The target is the TonB C-terminal domain-containing protein from Stenotrophomonas.

Target sequence: MLWMVMMAQAVAGDAGYPQAHAWAQRDEASLEPAAYTAMVDSMSEVGGAAFKRCMPTPAPQTLAAFTVVLQLDAQGRVVRTWREGEEAVARCVDAGFAGKTLFVPPKAPFYAAFEFQVEP

Starting binder: GEEYSLNIIFYRPFKSKEDLEEFLKYYGIPEEEIEEARKYPKVVLKHVKRFDLDGDLVDEDVEIIFEDDDDQ

The two are predicted to dock like this:
């Protein structure tokens, strides 16, 4: 029993962004509609708040789209992130997930990916 | 285009046509559109949350993207 837990943690610890993103696509595709909606709604709340906190005033007229992948534990707590995007807002939003709780996933670890953009 | 929105975008591919139909029915998509989606080898649900510059949610949209089978 102990070795299975250790192996899962070791695999997650070595992953880069492309692998984490692939895990998110797999895990998101496994959600029943109600659970997927819970994920989206919790990200709207947590992600929206992070976006607001991280957006400078006045907002820049351009921001490259960026993506954050979250690793959730069994209680829906964010335990790790990966990011594609190096702008200050992207880094701020990514860091803003530390210690946050989203929905309770059907399994752990659970990976979820979200894209952020500014639309004119 | 002088007004900006902050968007959070969720993409969900589907493992099977049954998985897709379950989701589309849950979101209240008309049967006619579900029948159209069956014709494509790959379908992605795009869910967009749009916020104003004050950070308030102002719009939500769910869109079905039909992809060509060139990637298959």
């Amino acid at each position: 029993m102990l070795w299975m837990v250790m192996m899962a943690q070791a695999v997650a610890g070595d992953a880069g962004y492309p692998q984490a993103h692939a895990w998110a696509q797999r895990d998101e595709a496994s959600l029943e509609p109600a659970a997927y909606t819970a994920m989206v709604d919790s990200m709207s709340e947590v992600g929206g708040a992070a976006f607001k906190r991280c957006m400078p005033t006045p907002a820049p007229q351009t921001l490259a789209a960026f993506t954050v992948v979250l690793q959730l534990d069994a209680q829906g707590r964010v335990v790790r992130t990966w990011r594609e995007g190096e702008e200050a807002v992207a880094r701020c939003v990514d860091a803003g997930f530390a210690g946050k709780t989203l929905f309770v996933p059907p399994k752990a670890p659970f990976y979820a990916a979200f894209e952020f953009q500014v639309e004119p | 285009g002088e007004e900006y929105s902050l968007n959070i975008i969720f993409y969900r591919p589907f493992k099977s046509k049954e998985d897709l139909e379950e989701f589309l029915k849950y979101y209240g998509i008309p049967e006619e559109e579900i029948e159209e989606a069956r014709k494509y080898p790959k379908v992605v649900l795009k869910h967009v949350k749009r916020f104003d510059l004050d950070g308030d949610l102002v719009d939500e949209d769910v869109e079905i993207i039909f992809e060509d089978d060139d990637d298959q």

All structures and binding effects described here are computed, so however plausible, they are predictions rather than measurements.

## Step 1: S5T/N7Y

Binder S5 and N7 pair backbone to backbone with the target's strand at E119 and Q117, and N7 makes further hydrogen bonds to both. What does S5T/N7Y do?

Predicted binding is stronger, and this design becomes the parent for further changes. The pairing holds, and Y7 lies against target E119. Both new residues suit strands, which may steady the pairing.

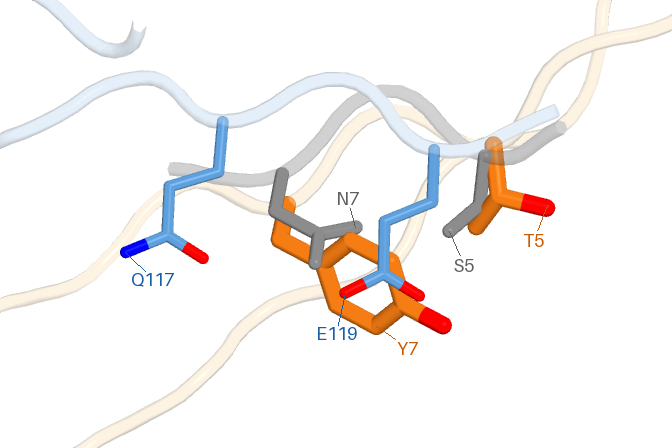
S5T/N7Y beside target Q117 and E119, with old side chains gray, new ones orange and target residues blue. Throughout, dashed lines are the polar contacts of just the one model drawn; the text follows the consensus of the predictions, so the two can differ.

## Step 2: Y4L

In the parent, loop residue Y4 rests against target F51, M55, A59 and V118. How does Y4L fare?

It ranks worse and is dropped. Leucine reaches only target V118 and P120, so tyrosine's broader coverage may be useful.

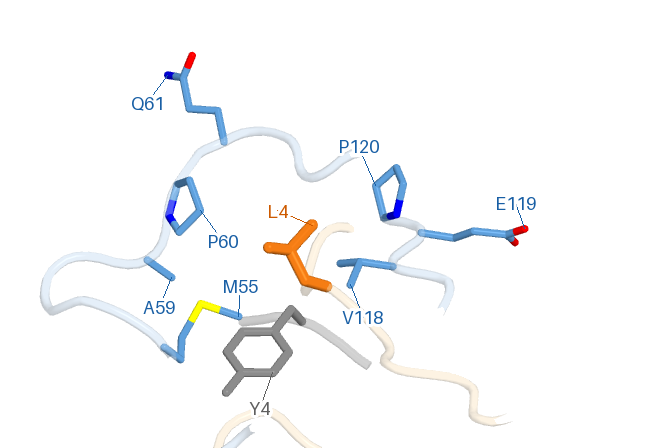
Y4L near target M55, A59, V118 and P120.

## Step 3: Y4V/T5E/F23I

Next to binder Y4, T5 pairs with target E119, while the binder's helical F23 meets target E32, P33 and Y36. What follows from Y4V/T5E/F23I?

The combination is predicted to be neutral, so the parent stays. E5 preserves the pairing, I23 loses target E32, and V4 keeps only target V118. Either valine is tolerated or the other changes compensate.

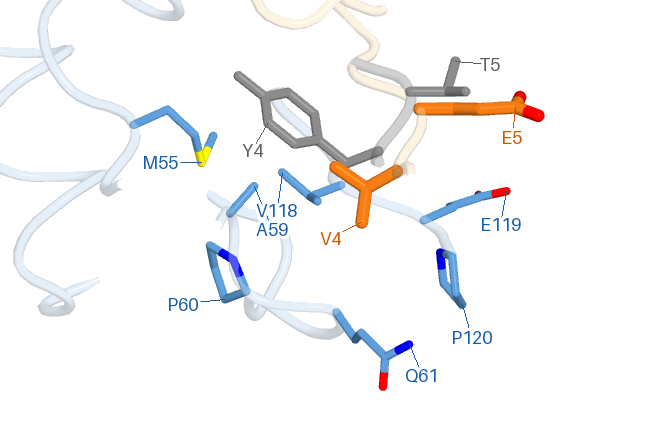
Y4V/T5E near target M55, A59, V118 and E119.

## Step 4: F10M/G55E

F10, on the binder's first strand, contacts target V40, M43 and F114, and loop residue G55 grazes target K52. What happens with F10M/G55E?

Predicted binding is weaker, and neither change is kept. M10 loses target M43, while E55 settles against target K52. This step alone cannot say which change is responsible.

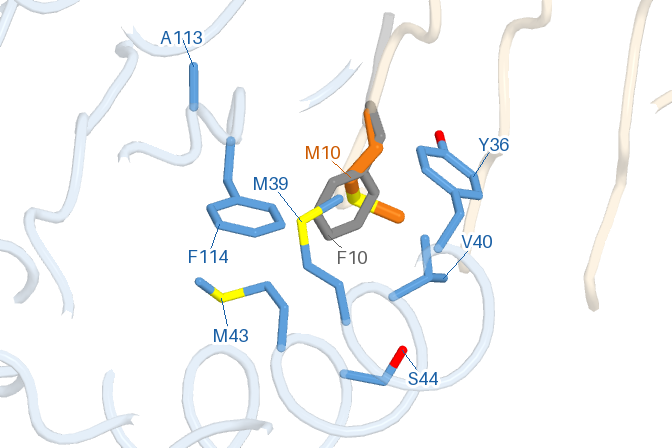
F10M among target V40, M43 and F114.

## Step 5: R38K

R38, in the binder's second helix, has no lasting contact with the target. Does R38K matter?

It is predicted to be harmless, and the parent is unchanged. Lysine also stays clear of the target and keeps the positive charge, which probably explains the tolerance.

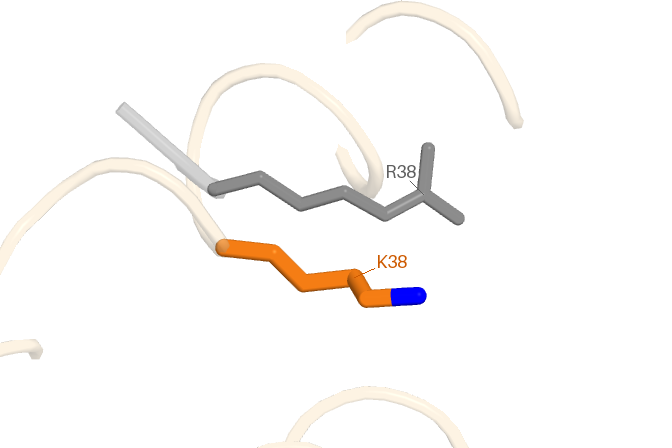
R38K, with no target residue near enough to draw.

## Step 6: F10M

What does F10M do alone, replacing the ring that meets target V40, M43 and F114?

The design ranks about the same and is not adopted. Methionine touches target Y36, M39 and F114, apparently an adequate hydrophobic substitute. The loss in step 4 therefore points to G55E or to the combination.

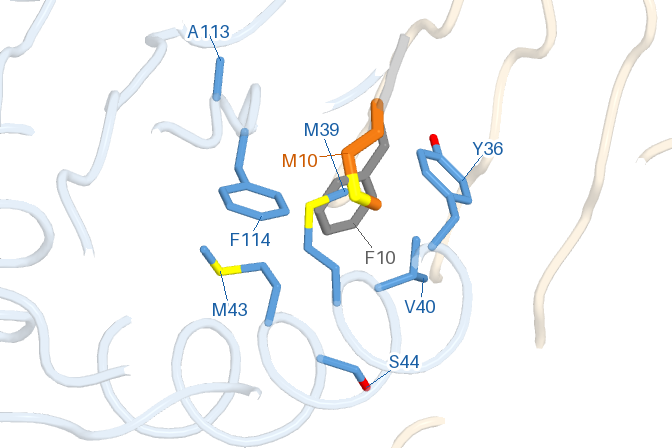
F10M among target Y36, M39, M43 and F114.

## Step 7: I8F/Y27K

The binder's strand residue I8 sits against target S44, G47, F114 and F116, and its helical Y27 hydrogen-bonds to target T37. How does I8F/Y27K compare?

It ranks far worse and is discarded. F8 adds target G48 to its contacts, while K27 loses the hydrogen bond. The ring may crowd the target's helix, or the missing bond may matter.

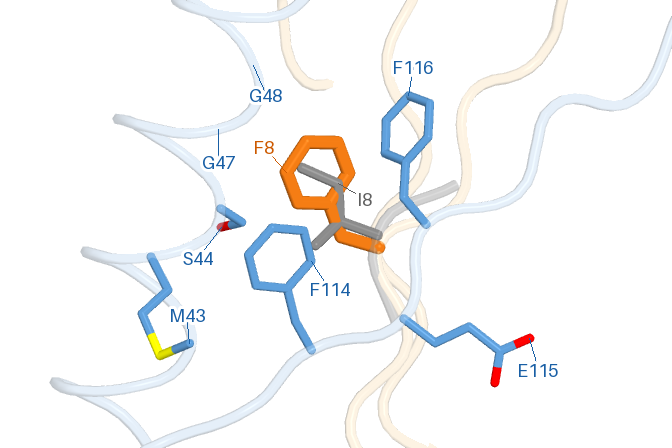
I8F among target S44, G47, G48, F114 and F116.

## Step 8: F23M/R38K/H47I

Binder F23 touches target E32, P33 and Y36, R38 lies off the interface, and H47, on the second strand, meets target V40. What comes of F23M/R38K/H47I?

The set is predicted to be beneficial and forms the new parent. M23 retains target P33 and Y36, and I47 stays on target V40, a nonpolar partner that may suit isoleucine better than histidine. R38K is neutral alone, but the other changes are not tested separately.

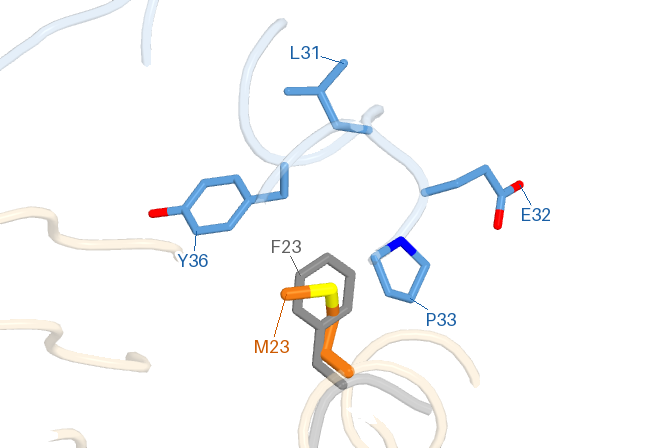
F23M beside target L31, E32, P33 and Y36.

## Step 9: R12V/Y26L/G55Q

The binder's strand residue R12 hydrogen-bonds to the target backbone at A29 and L31. Its helical Y26 covers target P33 and A34, and G55 skims target G48 and K52. What does R12V/Y26L/G55Q do?

Predicted binding weakens, so the parent stands. V12 touches only target Y36, and L26 only target P33. Q55 gains a hydrogen bond to the backbone of target A49, but this apparently cannot offset the losses.

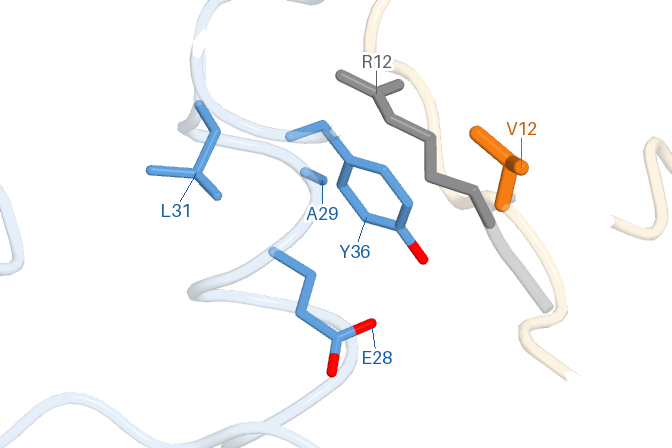
R12V near target E28, A29, L31 and Y36.

## Step 10: P13S

P13, in a binder loop, only brushes target Q25 and A29. What is the effect of P13S?

The design ranks better and takes over as parent. Serine makes the same faint contacts, so these do not explain the gain. Removing proline may relax the neighbouring strand, since binder Y4 regains target F51 and binder L6 regains target F116.

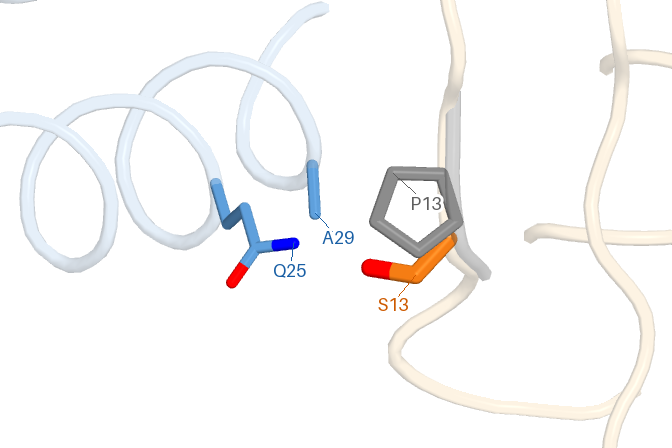
P13S near target Q25 and A29.

## Step 11: I9Y/E22I

Binder I9 pairs with target E115 and leans on target Q117. In the binder's first helix, E22 touches target P33, near the like charge of target E32. How does I9Y/E22I rank?

It comes out about level with the parent, which stays. Y9 adds a hydrogen bond to target Q117, and I22 removes the like-charge pairing, yet together they bring no clear predicted benefit.

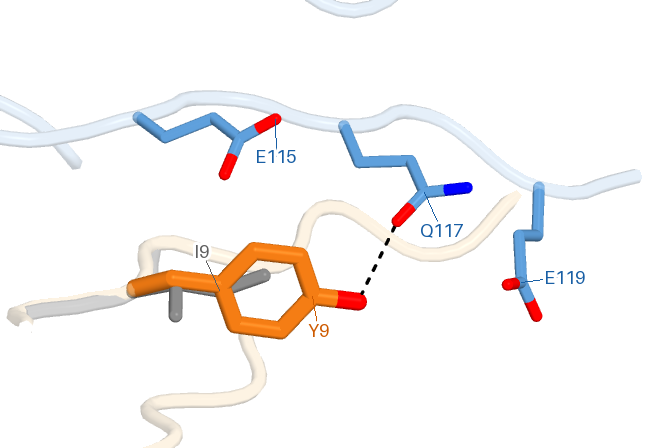
I9Y beside target E115, Q117 and E119.

## Step 12: L6V/Y26L/Y27F

The binder's strand residue L6 contacts target F51 and F116, while its Y26 and Y27 engage target P33, A34 and T37. What happens with L6V/Y26L/Y27F?

The set is predicted to be highly deleterious and is dropped. V6 loses target F116, L26 loses target A34, and F27 lacks the hydroxyl to bond with target T37. Any of these losses could contribute.

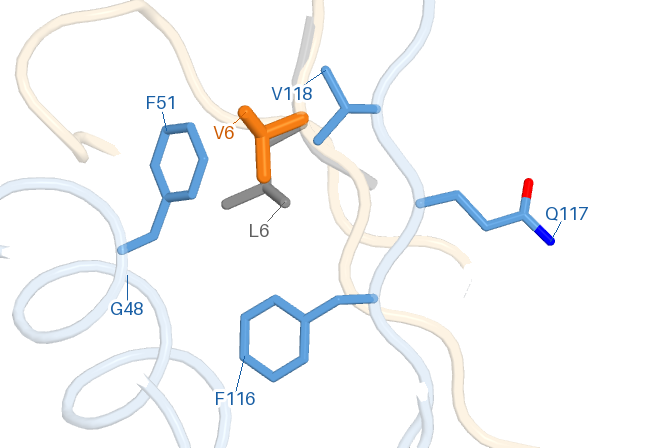
L6V near target F51, F116 and V118.

## Step 13: F51Q

The binder's own F51, on its second strand, lies over target S44 and G48. Does F51Q alter the ranking?

Predicted binding is about the same, and the parent keeps phenylalanine. Glutamine hydrogen-bonds to the backbone of target S44, perhaps making up for the ring's packing.

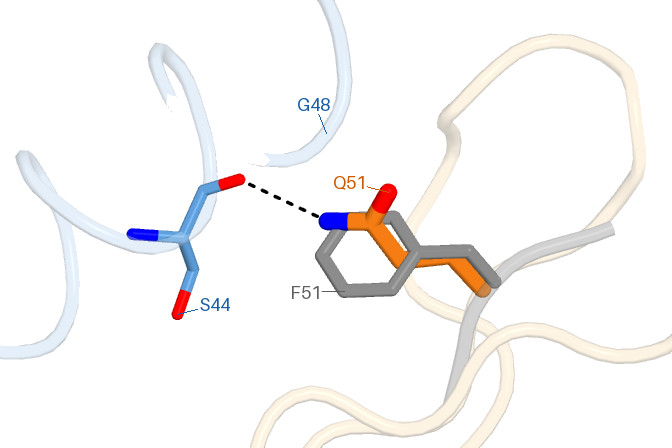
Binder F51Q beside target S44 and G48.

## Step 14: Y4S/I8V/Y26Q

Binder Y4 spans target F51, M55, A59 and V118; I8 meets target G47, F114 and F116; and Y26 covers target P33 and A34. How does Y4S/I8V/Y26Q fare?

Predicted binding is far weaker, and the changes are set aside. S4 hardly reaches the target, V8 loses target G47, and Q26 loses target A34. Thinner packing across these sites is the likely cause.

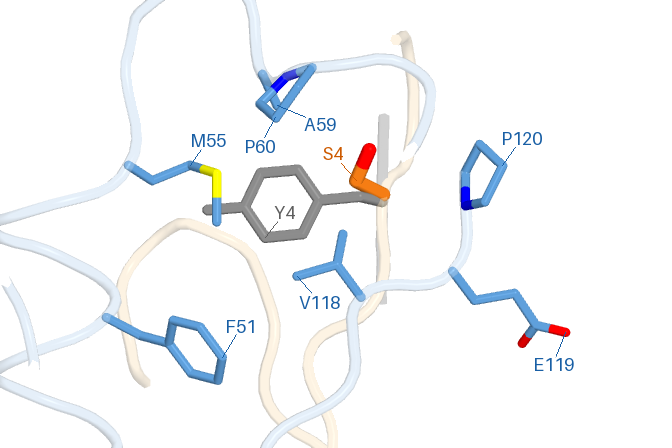
Y4S near target F51, M55, A59 and V118.

## Step 15: F10V/R12M/F51S

Binder F10 nestles against target V40, M43 and F114, R12 bonds to the target backbone, and binder F51 covers target S44 and G48. What follows from F10V/R12M/F51S?

The design ranks far worse, leaving the parent in place. V10 touches target Y36 and F114, M12 cannot make arginine's hydrogen bonds, and S51 has no stable contact. Positions 10 and 51 each accept another substitution, so the smaller side chains or the loss of arginine may be responsible.

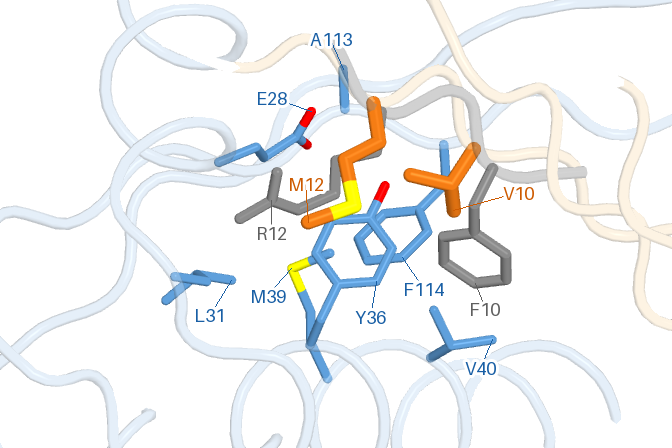
F10V/R12M among target L31, Y36, V40 and F114.

## Step 16: Y4Q/Y7R/I9V

Binder Y4 occupies the nonpolar patch around target M55, while Y7 and I9 lean on target E119 and Q117. What does Y4Q/Y7R/I9V do?

It is predicted to be harmful and is not kept. Q4 bonds to the backbone of target P60, R7 forms a salt bridge with target E119, and V9 loses target Q117. The new polar contacts seem not to repay the lost packing.

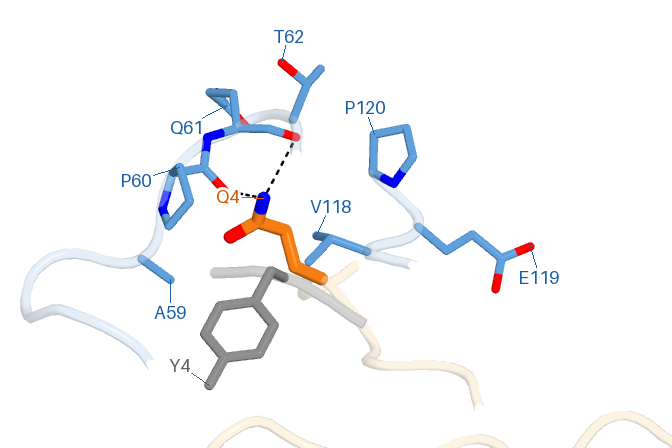
Y4Q near target A59, P60 and V118.

## Step 17: I8F/K15T

Binder I8 fits against target G47, F114 and F116, while loop residue K15 just reaches target A29 and S30. How does I8F/K15T compare?

Predicted binding is much weaker, and the parent stays. F8 adds target S44 and G48, T15 has no lasting contact, and binder Y26 loses target P33 and A34. Both designs carrying I8F rank far worse, suggesting that the ring is too bulky, although it is never tested alone.

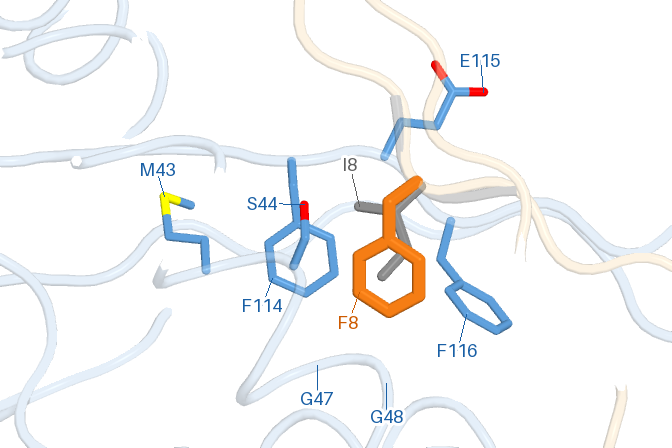
I8F among target S44, G47, G48, F114 and F116.

## What the predictions favor

The best design comes from step 10 and carries S5T/N7Y/P13S/F23M/R38K/H47I. It ranks far better than the start, with a confidently predicted interface.

Final binder: GEEYTLYIIFYRSFKSKEDLEEMLKYYGIPEEEIEEAKKYPKVVLKIVKRFDLDGDLVDEDVEIIFEDDDDQ

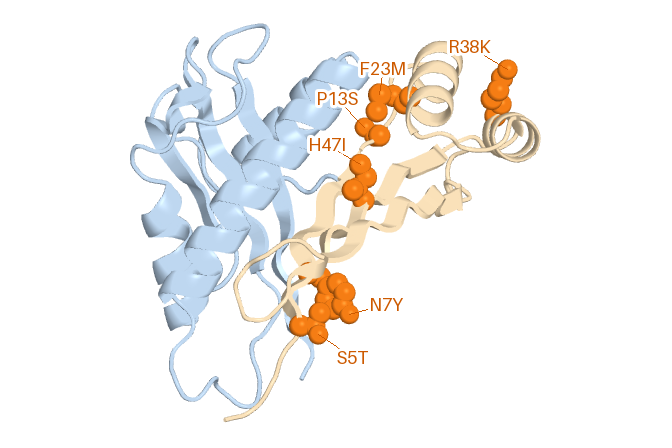
The final complex, with the target pale blue, the binder pale orange and side chains that differ from the start as orange spheres.

The predictions favor a binder strand whose positions 5, 7 and 9 pair with target E119, Q117 and E115. This backbone pairing survives varied side chains, with T5 and Y7 preferred together over the starting pair. The neighbouring binder positions supply nonpolar packing: a broad tyrosine at 4, leucine at 6, isoleucine at 8, and phenylalanine or methionine at 10.

Along the target's helices, the favored binder keeps R12 and Y27 for hydrogen bonds, Y26 and M23 over target P33, and I47 on target V40. Serine is preferred to proline at binder position 13, and position 51 accepts phenylalanine or glutamine. Binder K49 forms a salt bridge with target D41, and binder D54 a backbone hydrogen bond with target K52, though neither is varied.

The predictions argue against a bulky ring at binder position 8, shrinking several packing residues at once, and giving up the hydrogen bonds of R12 or Y27. These warnings rest on combined changes, so each residue's share remains uncertain.